# Nanobody substitutions at the surface of an MqsA family antitoxin

Target, a type II toxin-antitoxin system MqsA family antitoxin from Chloroflexota (possibly a single domain): MTGKLGKGSRCPLCGGRLEWGTATIPFVLPDTVVLVKEVPAEVCQSCHEPYLTGQAVDHITDLLNRLRGLRAEVLIFSYAQFASTAQPIVAAESP

Starting binder, a nanobody (VHH): DVQLQASGGGSVQAGGSLRLSCVASQNLSSFILMGWYRQVPGSQRERVALILNNRINYAGSVEGRFTISRDNAKNSIYLQMNNLKPEDSAVYYCRARDSGDYWGQGTQVTVSS

Folding the sequences together gives this model.
């Protein structure tokens, strides 16, 4: 009902114009830094704040769940690699 | 170590309002993710409203009707649910995450037509 997404696509922080793009987002956990590259987002063209889609949030949340128990201090992922788990792009899986 | 206590559920007629509360046993600033999920028997838990990396995201079905908020001084996360519909009936769970993943015990919301 707020219809805000299409017509009112303005950054709630600064009022700038939002455009579809991608963002690199670090998630700093107490014992791990998870960097996710190329996350789909509406990005403010003025302040560069990214606004993730619900689907991206769900995929990142699922990724963070899968990382429990891993022993790593820094992890780097491209969004497409884990967001497409049903049909992964597997060019490098067979050495 | 982290405990989440959810409350505020109940029965309400369609069009009504409820406010859910979730109190954490530590400062909210330690969490990268906090918010609310819901589950209907036989289905997976679904996202309702989350604060992830300090940004709020709503499920499309509740946007404009539900508002998530936090009170850092009280270590509390809230979900204000307005214009409730029978489809909103579910067990609502609060969630928080740092390197661990913590869930509250759930609170039942029942919306009758």
């Amino acid at each position: 009902m707020t219809g805000k997404l299409g017509k009112g696509s303005r950054c709630p922080l600064c009022g700038g114009r939002l455009e579809w793009g991608t963002a690199t987002i670090p998630f700093v956990l107490p014992d791990t830094v998870v960097l996710v590259k190329e996350v789909p987002a509406e990005v403010c063209q003025s302040c560069h704040e990214p606004y993730l889609t619900g689907q991206a949030v769900d995929h990142i949340t699922d990724l963070l769940n899968r990382l429990r128990g891993l022993r790593a201090e820094v992890l780097i992922f491209s969004y497409a690699q884990f967001a497409s788990t049903a049909q992964p792009i597997v060019a490098a899986e067979s050495p | 170590d982290v405990q989440l206590q959810a409350s505020g559920g109940g029965s309400v007629q369609a069009g009504g309002s409820l406010r859910l509360s979730c109190v954490a046993s530590q400062n909210l600033s330690s969490f990268i993710l906090m918010g609310w999920y819901r589950q209907v028997p036989g289905s997976q838990r679904e996202r309702v409203a989350l604060i992830l990396n300090n940004r709020i995201n709503y499920a499309g079905s509740v946007e404009g009707r539900f508002t998530i908020s936090r009170d850092n001084a009280k270590n509390s996360i809230y979900l204000q649910m307005n214009n409730l519909k029978p489809e909103d009936s579910a067990v609502y769970y609060c969630r928080a995450r740092d390197s661990g993943d913590y869930w509250g015990q759930g609170t039942q919301v029942t919306v009758s037509s």

The site combines strands bearing target Pro26, Phe27, Leu29 and Glu49 with a helix running through Gly54, Val57, Asp58, Thr61, Leu64 and Asn65, followed by a loop carrying Arg68. The nanobody's CDR1 and CDR2 meet the strands and the early helix, its framework Arg47 forms a salt bridge with target Asp58, and CDR3 lies at the helix's far end.

Numbering is sequential along each chain rather than by an antibody scheme. All structures and outcomes are computational predictions, not laboratory measurements. Each trial alters the binder's parent sequence, the best design up to that point, and is compared with it.

## 1. L52I

Binder Leu52, in CDR2, rests against target Phe27 and Val57. Weaker binding is computed for L52I, and the parent sequence stays. The variant has no reliable pose. Isoleucine is similarly hydrophobic but branches nearer the backbone, so shape may matter here.

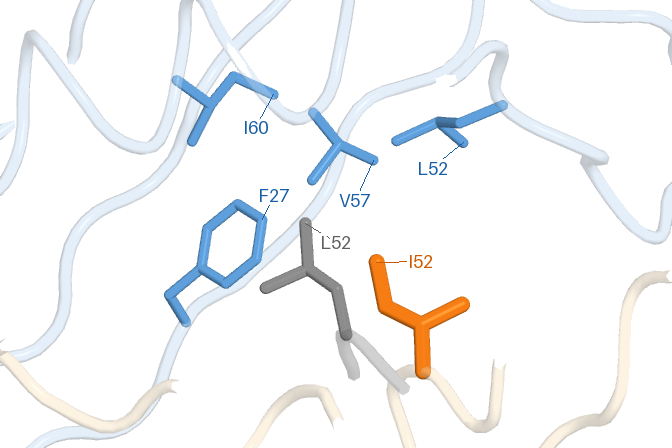
L52I near target Phe27, Leu52, Val57 and Ile60, with the old side chain gray, the new one orange and target residues blue. In every panel, a dashed line is a polar contact in that particular model; the text counts only contacts that most of the models share.

## 2. L52Y

Tyrosine replaces the same leucine beside target Phe27 and Val57. With L52Y in place, the binder appears to underperform the parent sequence, which is retained. Its placement is again uncertain; the ring may be too bulky for the space.

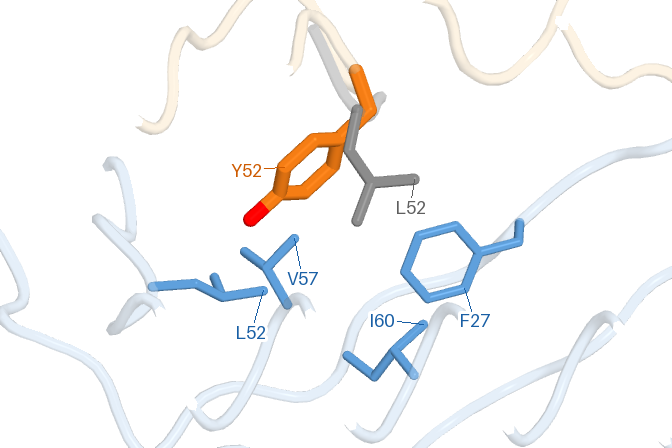
L52Y laid onto the earlier design's pose, near target Phe27, Leu52, Val57 and Ile60.

## 3. S99M

Binder Ser99, in CDR3, only grazes target Pro30, Asp31 and Arg68. S99M leaves the predicted interaction about as strong as before and is not adopted. Methionine reaches target Leu29 and Leu67, and binder Arg97 gains contact with Asn65, but binder Arg47 loses its hydrogen bond to the Gly54 backbone. These changes may cancel.

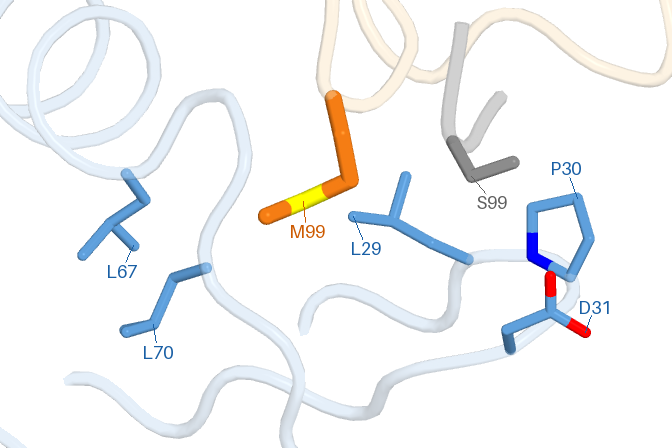
S99M with target Leu29, Pro30, Asp31, Leu67 and Leu70.

## 4. L52P + S99G

This pair replaces the leucine against target Phe27 and Val57 and the lightly engaged CDR3 serine. It is predicted to make the binder bind far worse and is dropped. No dependable pose emerges. Proline could distort the CDR2 backbone, although the two effects cannot be separated.

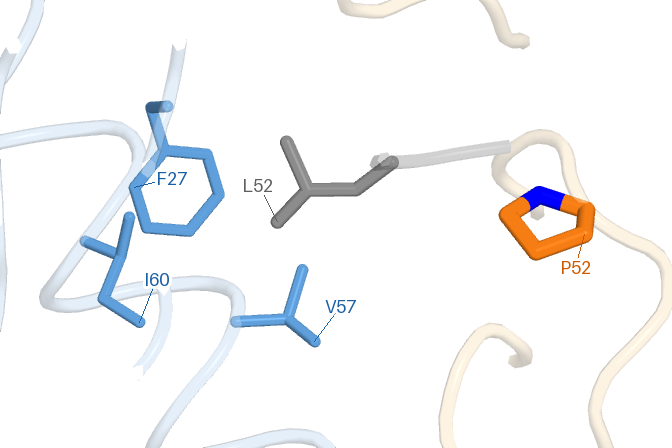
L52P laid onto the earlier design's pose, near target Phe27, Val57 and Ile60.

## 5. I32F

Binder Ile32, in CDR1, contacts target Phe27 and Leu29. I32F is predicted to roughly preserve affinity, and the parent sequence stands. Phenylalanine keeps Leu29 but loses Phe27, its larger hydrophobic surface perhaps compensating.

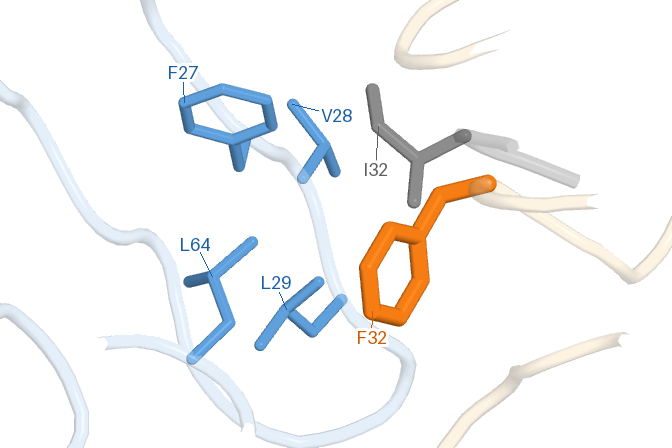
I32F with target Phe27, Val28, Leu29 and Leu64.

## 6. L33R + N53D

Binder Leu33, in CDR1, lies against target Thr61, while Asn53, in CDR2, touches Phe27 and hydrogen-bonds to the Pro26 backbone. Modelled binding deteriorates sharply with L33R + N53D, and neither is kept. The pose is unresolved. Both introduce charge at uncharged contacts, and aspartate lacks asparagine's hydrogen-bond donor, so either could be responsible.

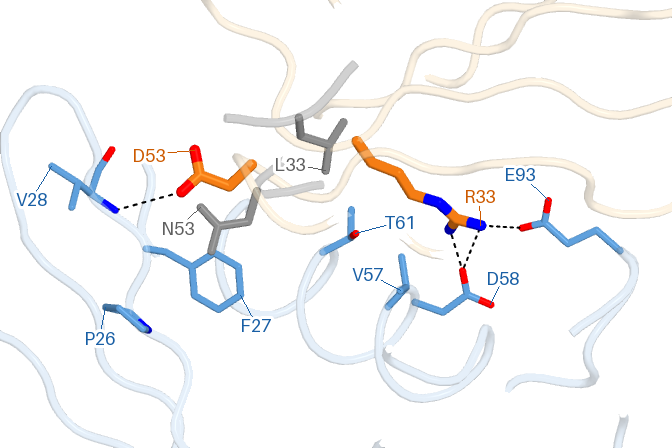
L33R + N53D with target Pro26, Phe27, Val28, Val57, Asp58, Thr61 and Glu93.

## 7. R55Q

Binder Arg55, in CDR2, forms a salt bridge with target Glu49. Much tighter binding is computed for R55Q, which enters the parent sequence. Glutamine hydrogen-bonds to Glu49 and the Pro50 backbone and lies against Tyr51. The shorter, neutral amide apparently suits this strand better than a charge pair, which may be worth little when exposed to water.

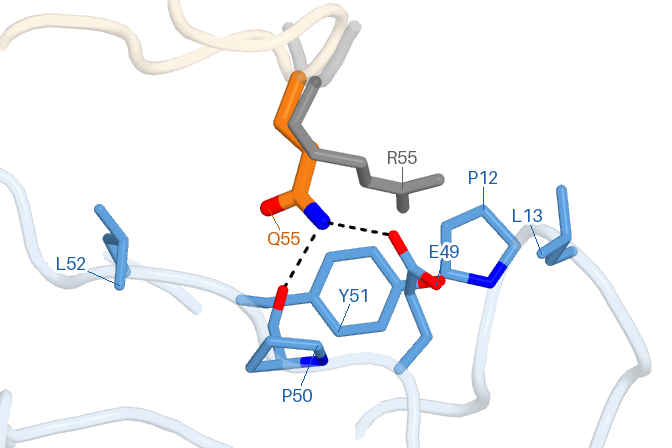
R55Q with target Pro12, Leu13, Glu49, Pro50, Tyr51 and Leu52.

## 8. L50F + S99G

Binder Leu50, in CDR2, makes marginal contact with target Val57 and Thr61, and Ser99 now rests against Pro30. With L50F + S99G, the modelled binder falls far short of the parent sequence, and the pair is discarded. The variant cannot be placed with confidence. Phenylalanine may crowd the target helix, but its effect is not isolated.

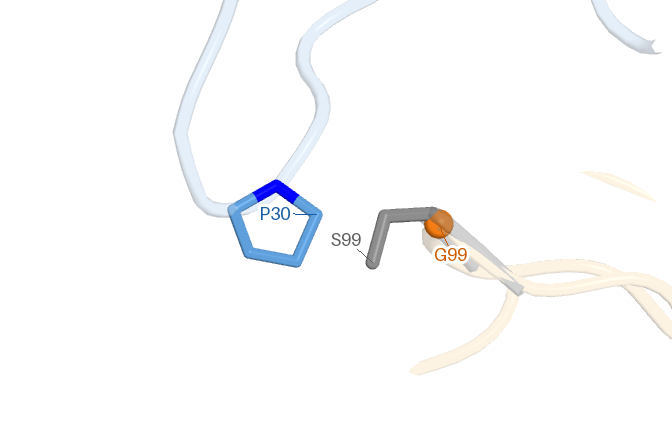
S99G laid onto the earlier design's pose, beside target Pro30.

## 9. N57Y

Binder Asn57, in CDR2, touches target Val57 and hydrogen-bonds to the backbone of target Leu52. N57Y undermines the predicted interaction and is not retained. Tyrosine preserves both contacts and adds packing against target Leu52, so the contacts do not explain the decline.

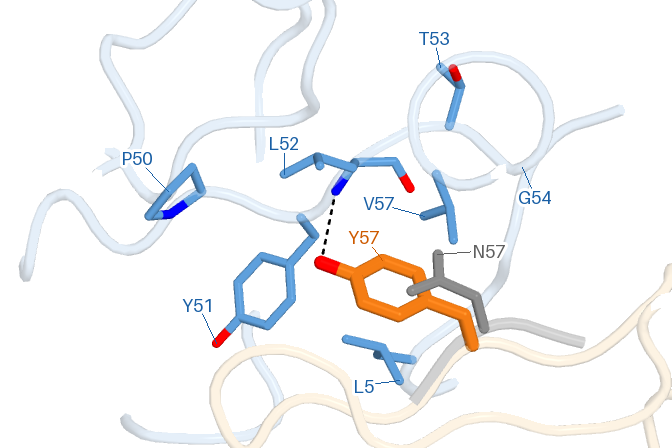
N57Y with target Leu5, Pro50, Tyr51, Leu52, Thr53, Gly54 and Val57.

## 10. I32V

Valine shortens binder Ile32, which lies against target Phe27 and Leu29. The binder is expected to bind worse with I32V, so isoleucine stays. Both contacts persist, but valine may fill the patch less completely than isoleucine or phenylalanine.

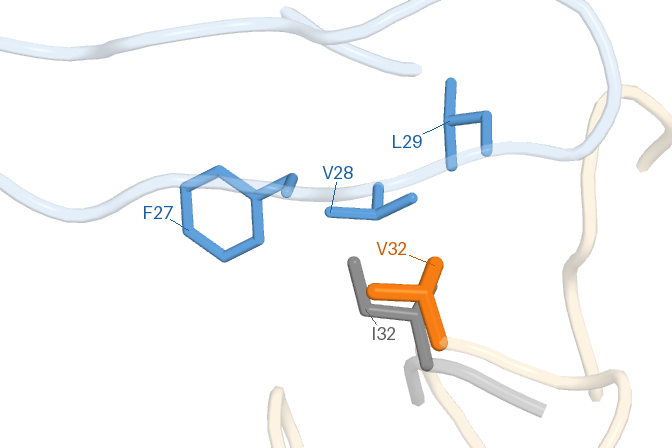
I32V with target Phe27, Val28 and Leu29.

## 11. R97S

Binder Arg97, in CDR3, contacts target Leu64 and hydrogen-bonds to its backbone, but sits near the like-charged Arg68. R97S is predicted to enhance affinity and joins the parent sequence. Serine only brushes Arg68, while the backbones of binder Asp98, Ser99 and Gly100 gain hydrogen bonds to that arginine. Relief of repulsion probably lets the loop settle against it.

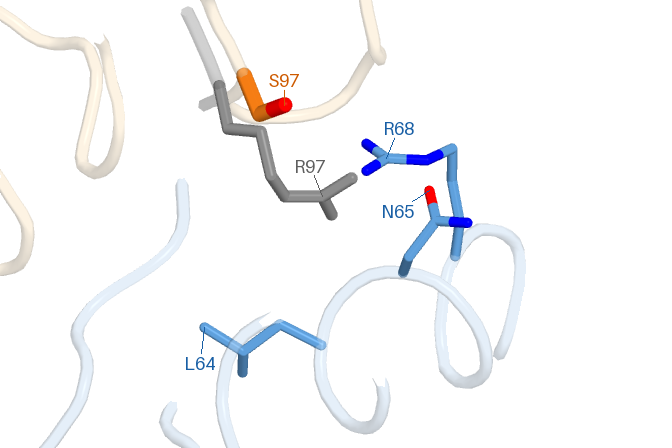
R97S with target Leu64, Asn65 and Arg68.

## 12. Q55R

This reversion replaces binder Gln55, which engages target Glu49, Pro50 and Tyr51. Computed binding deteriorates with Q55R, and glutamine remains. Arginine restores the Glu49 salt bridge and touches Pro50, but gives up the backbone hydrogen bond and the Tyr51 contact, supporting the interpretation of trial 7.

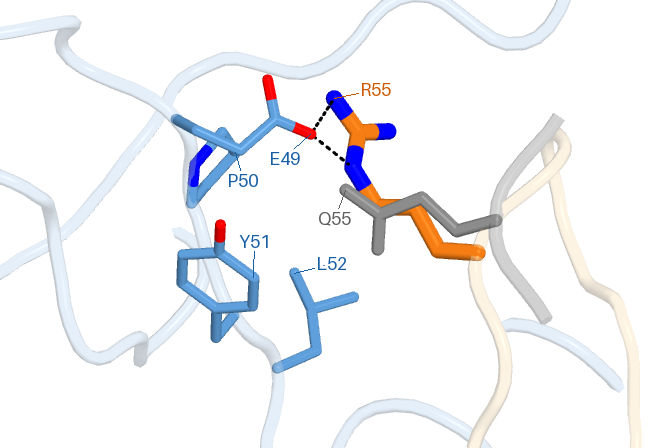
Q55R with target Glu49, Pro50, Tyr51 and Leu52.

## 13. R95A + D101S

In CDR3, binder Arg95 by now only skims target Thr61 and Asn65, and Asp101 lies against Arg68. Far weaker binding is computed for R95A + D101S, which is set aside. Ala95 has no stable target contact, and Ser101 hydrogen-bonds to Asn65 and, through its backbone, to Arg68. The pose shifts, and binder residues 98 to 100 lose their backbone bonds to Arg68. Either original residue may help position the loop.

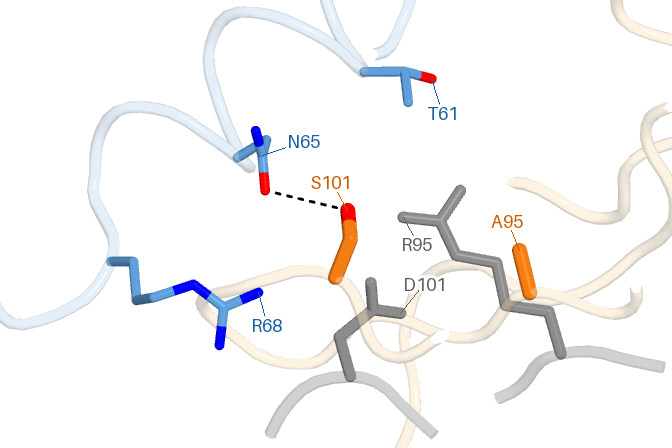
R95A + D101S with target Thr61, Asn65 and Arg68.

## 14. N53W

Binder Asn53 touches target Phe27 and hydrogen-bonds to the Pro26 backbone. With N53W, the modelled binder greatly underperforms the parent sequence, which is retained. Tryptophan covers Ile25, Pro26 and Phe27 without that hydrogen bond, and binder Gly100 loses its bond to Arg68. Broader packing seems a poor replacement for a well-placed amide.

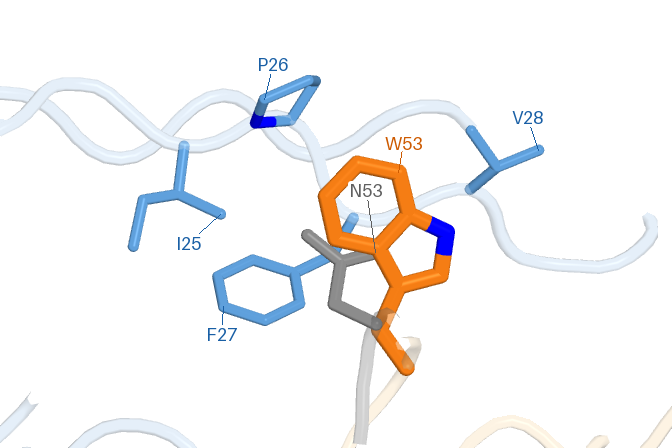
N53W with target Ile25, Pro26, Phe27 and Val28.

## 15. S97I + S99G

Binder Ser97 makes slight contact with target Arg68, while Ser99 touches Pro30 and bonds to Arg68 through its backbone. S97I + S99G reinforces the predicted interaction, and both enter the parent sequence.

Ile97 lies against target Leu64, Gly99 forms a backbone-to-backbone hydrogen bond with Gly69, and binder Asp101 now touches and hydrogen-bonds to Asn65. Residues 98 to 100 give up their backbone bonds to Arg68. Isoleucine plausibly recovers the Leu64 packing without arginine's charge, while glycine may let the loop rearrange. Neither can be credited alone, but the result suggests that Gly99 need not have caused the declines in trials 4 and 8.

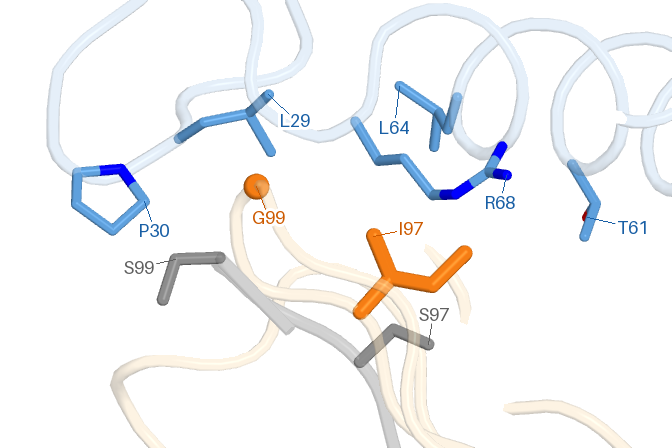
S97I + S99G with target Leu29, Pro30, Thr61, Leu64 and Arg68.

## 16. G100Y

Binder Gly100, in CDR3, has only a glancing contact with target Arg68. G100Y is predicted to leave affinity about the same and is not adopted. Tyrosine rests against target Gly69, a contact that may be too peripheral to matter.

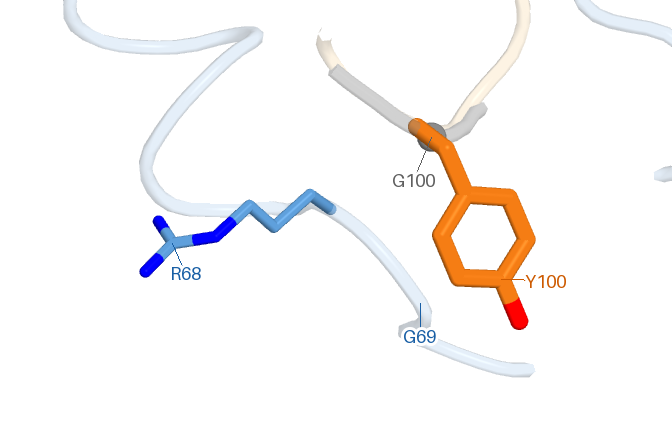
G100Y with target Arg68 and Gly69.

## Final design and target preferences

The best design comes from trial 15 and carries R55Q + R97I + S99G relative to the start. Its interface is modelled with confidence, and it is predicted to bind far better than the starting nanobody.

Final sequence: DVQLQASGGGSVQAGGSLRLSCVASQNLSSFILMGWYRQVPGSQRERVALILNNQINYAGSVEGRFTISRDNAKNSIYLQMNNLKPEDSAVYYCRAIDGGDYWGQGTQVTVSS

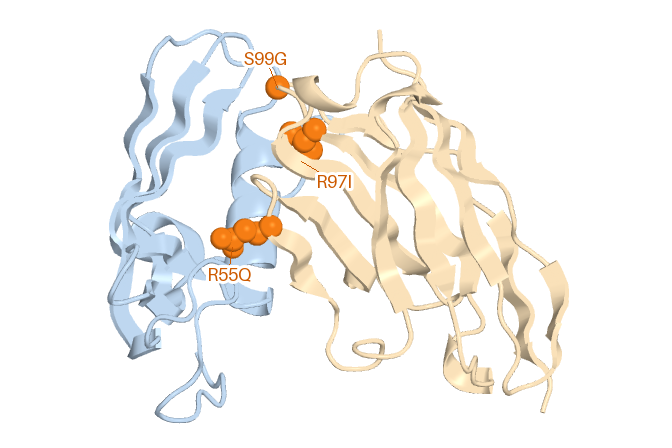
The whole final complex, with the target pale blue, the binder pale orange and side chains that differ from the start as orange spheres.

The predictions favor closely fitted hydrophobic side chains against target Phe27, Leu29 and Val57: leucine at binder position 52, and isoleucine or phenylalanine at 32. Along the target's strands they favor neutral amides that hydrogen-bond to backbone, namely binder Asn53 at Pro26 and Gln55 at Pro50, the latter also engaging Glu49 and Tyr51. Along the helix, the final model retains binder Arg47 at Gly54 and Asp58, Asn57 at Val57 and Leu33 at Thr61.

In CDR3, the predictions favor an uncharged residue at 97, best as isoleucine against target Leu64 combined with Gly99, with binder Asp101 meeting Asn65. They disfavor arginine at 55 or 97, valine at 32, the tested replacements of Leu52, and large aromatics at 53 or 57. Binder Leu33, Leu50, Arg95 and Asp101 are prudently kept, although each is changed only as part of a pair. Extra bulk at 99 or 100 adds contacts without a predicted gain.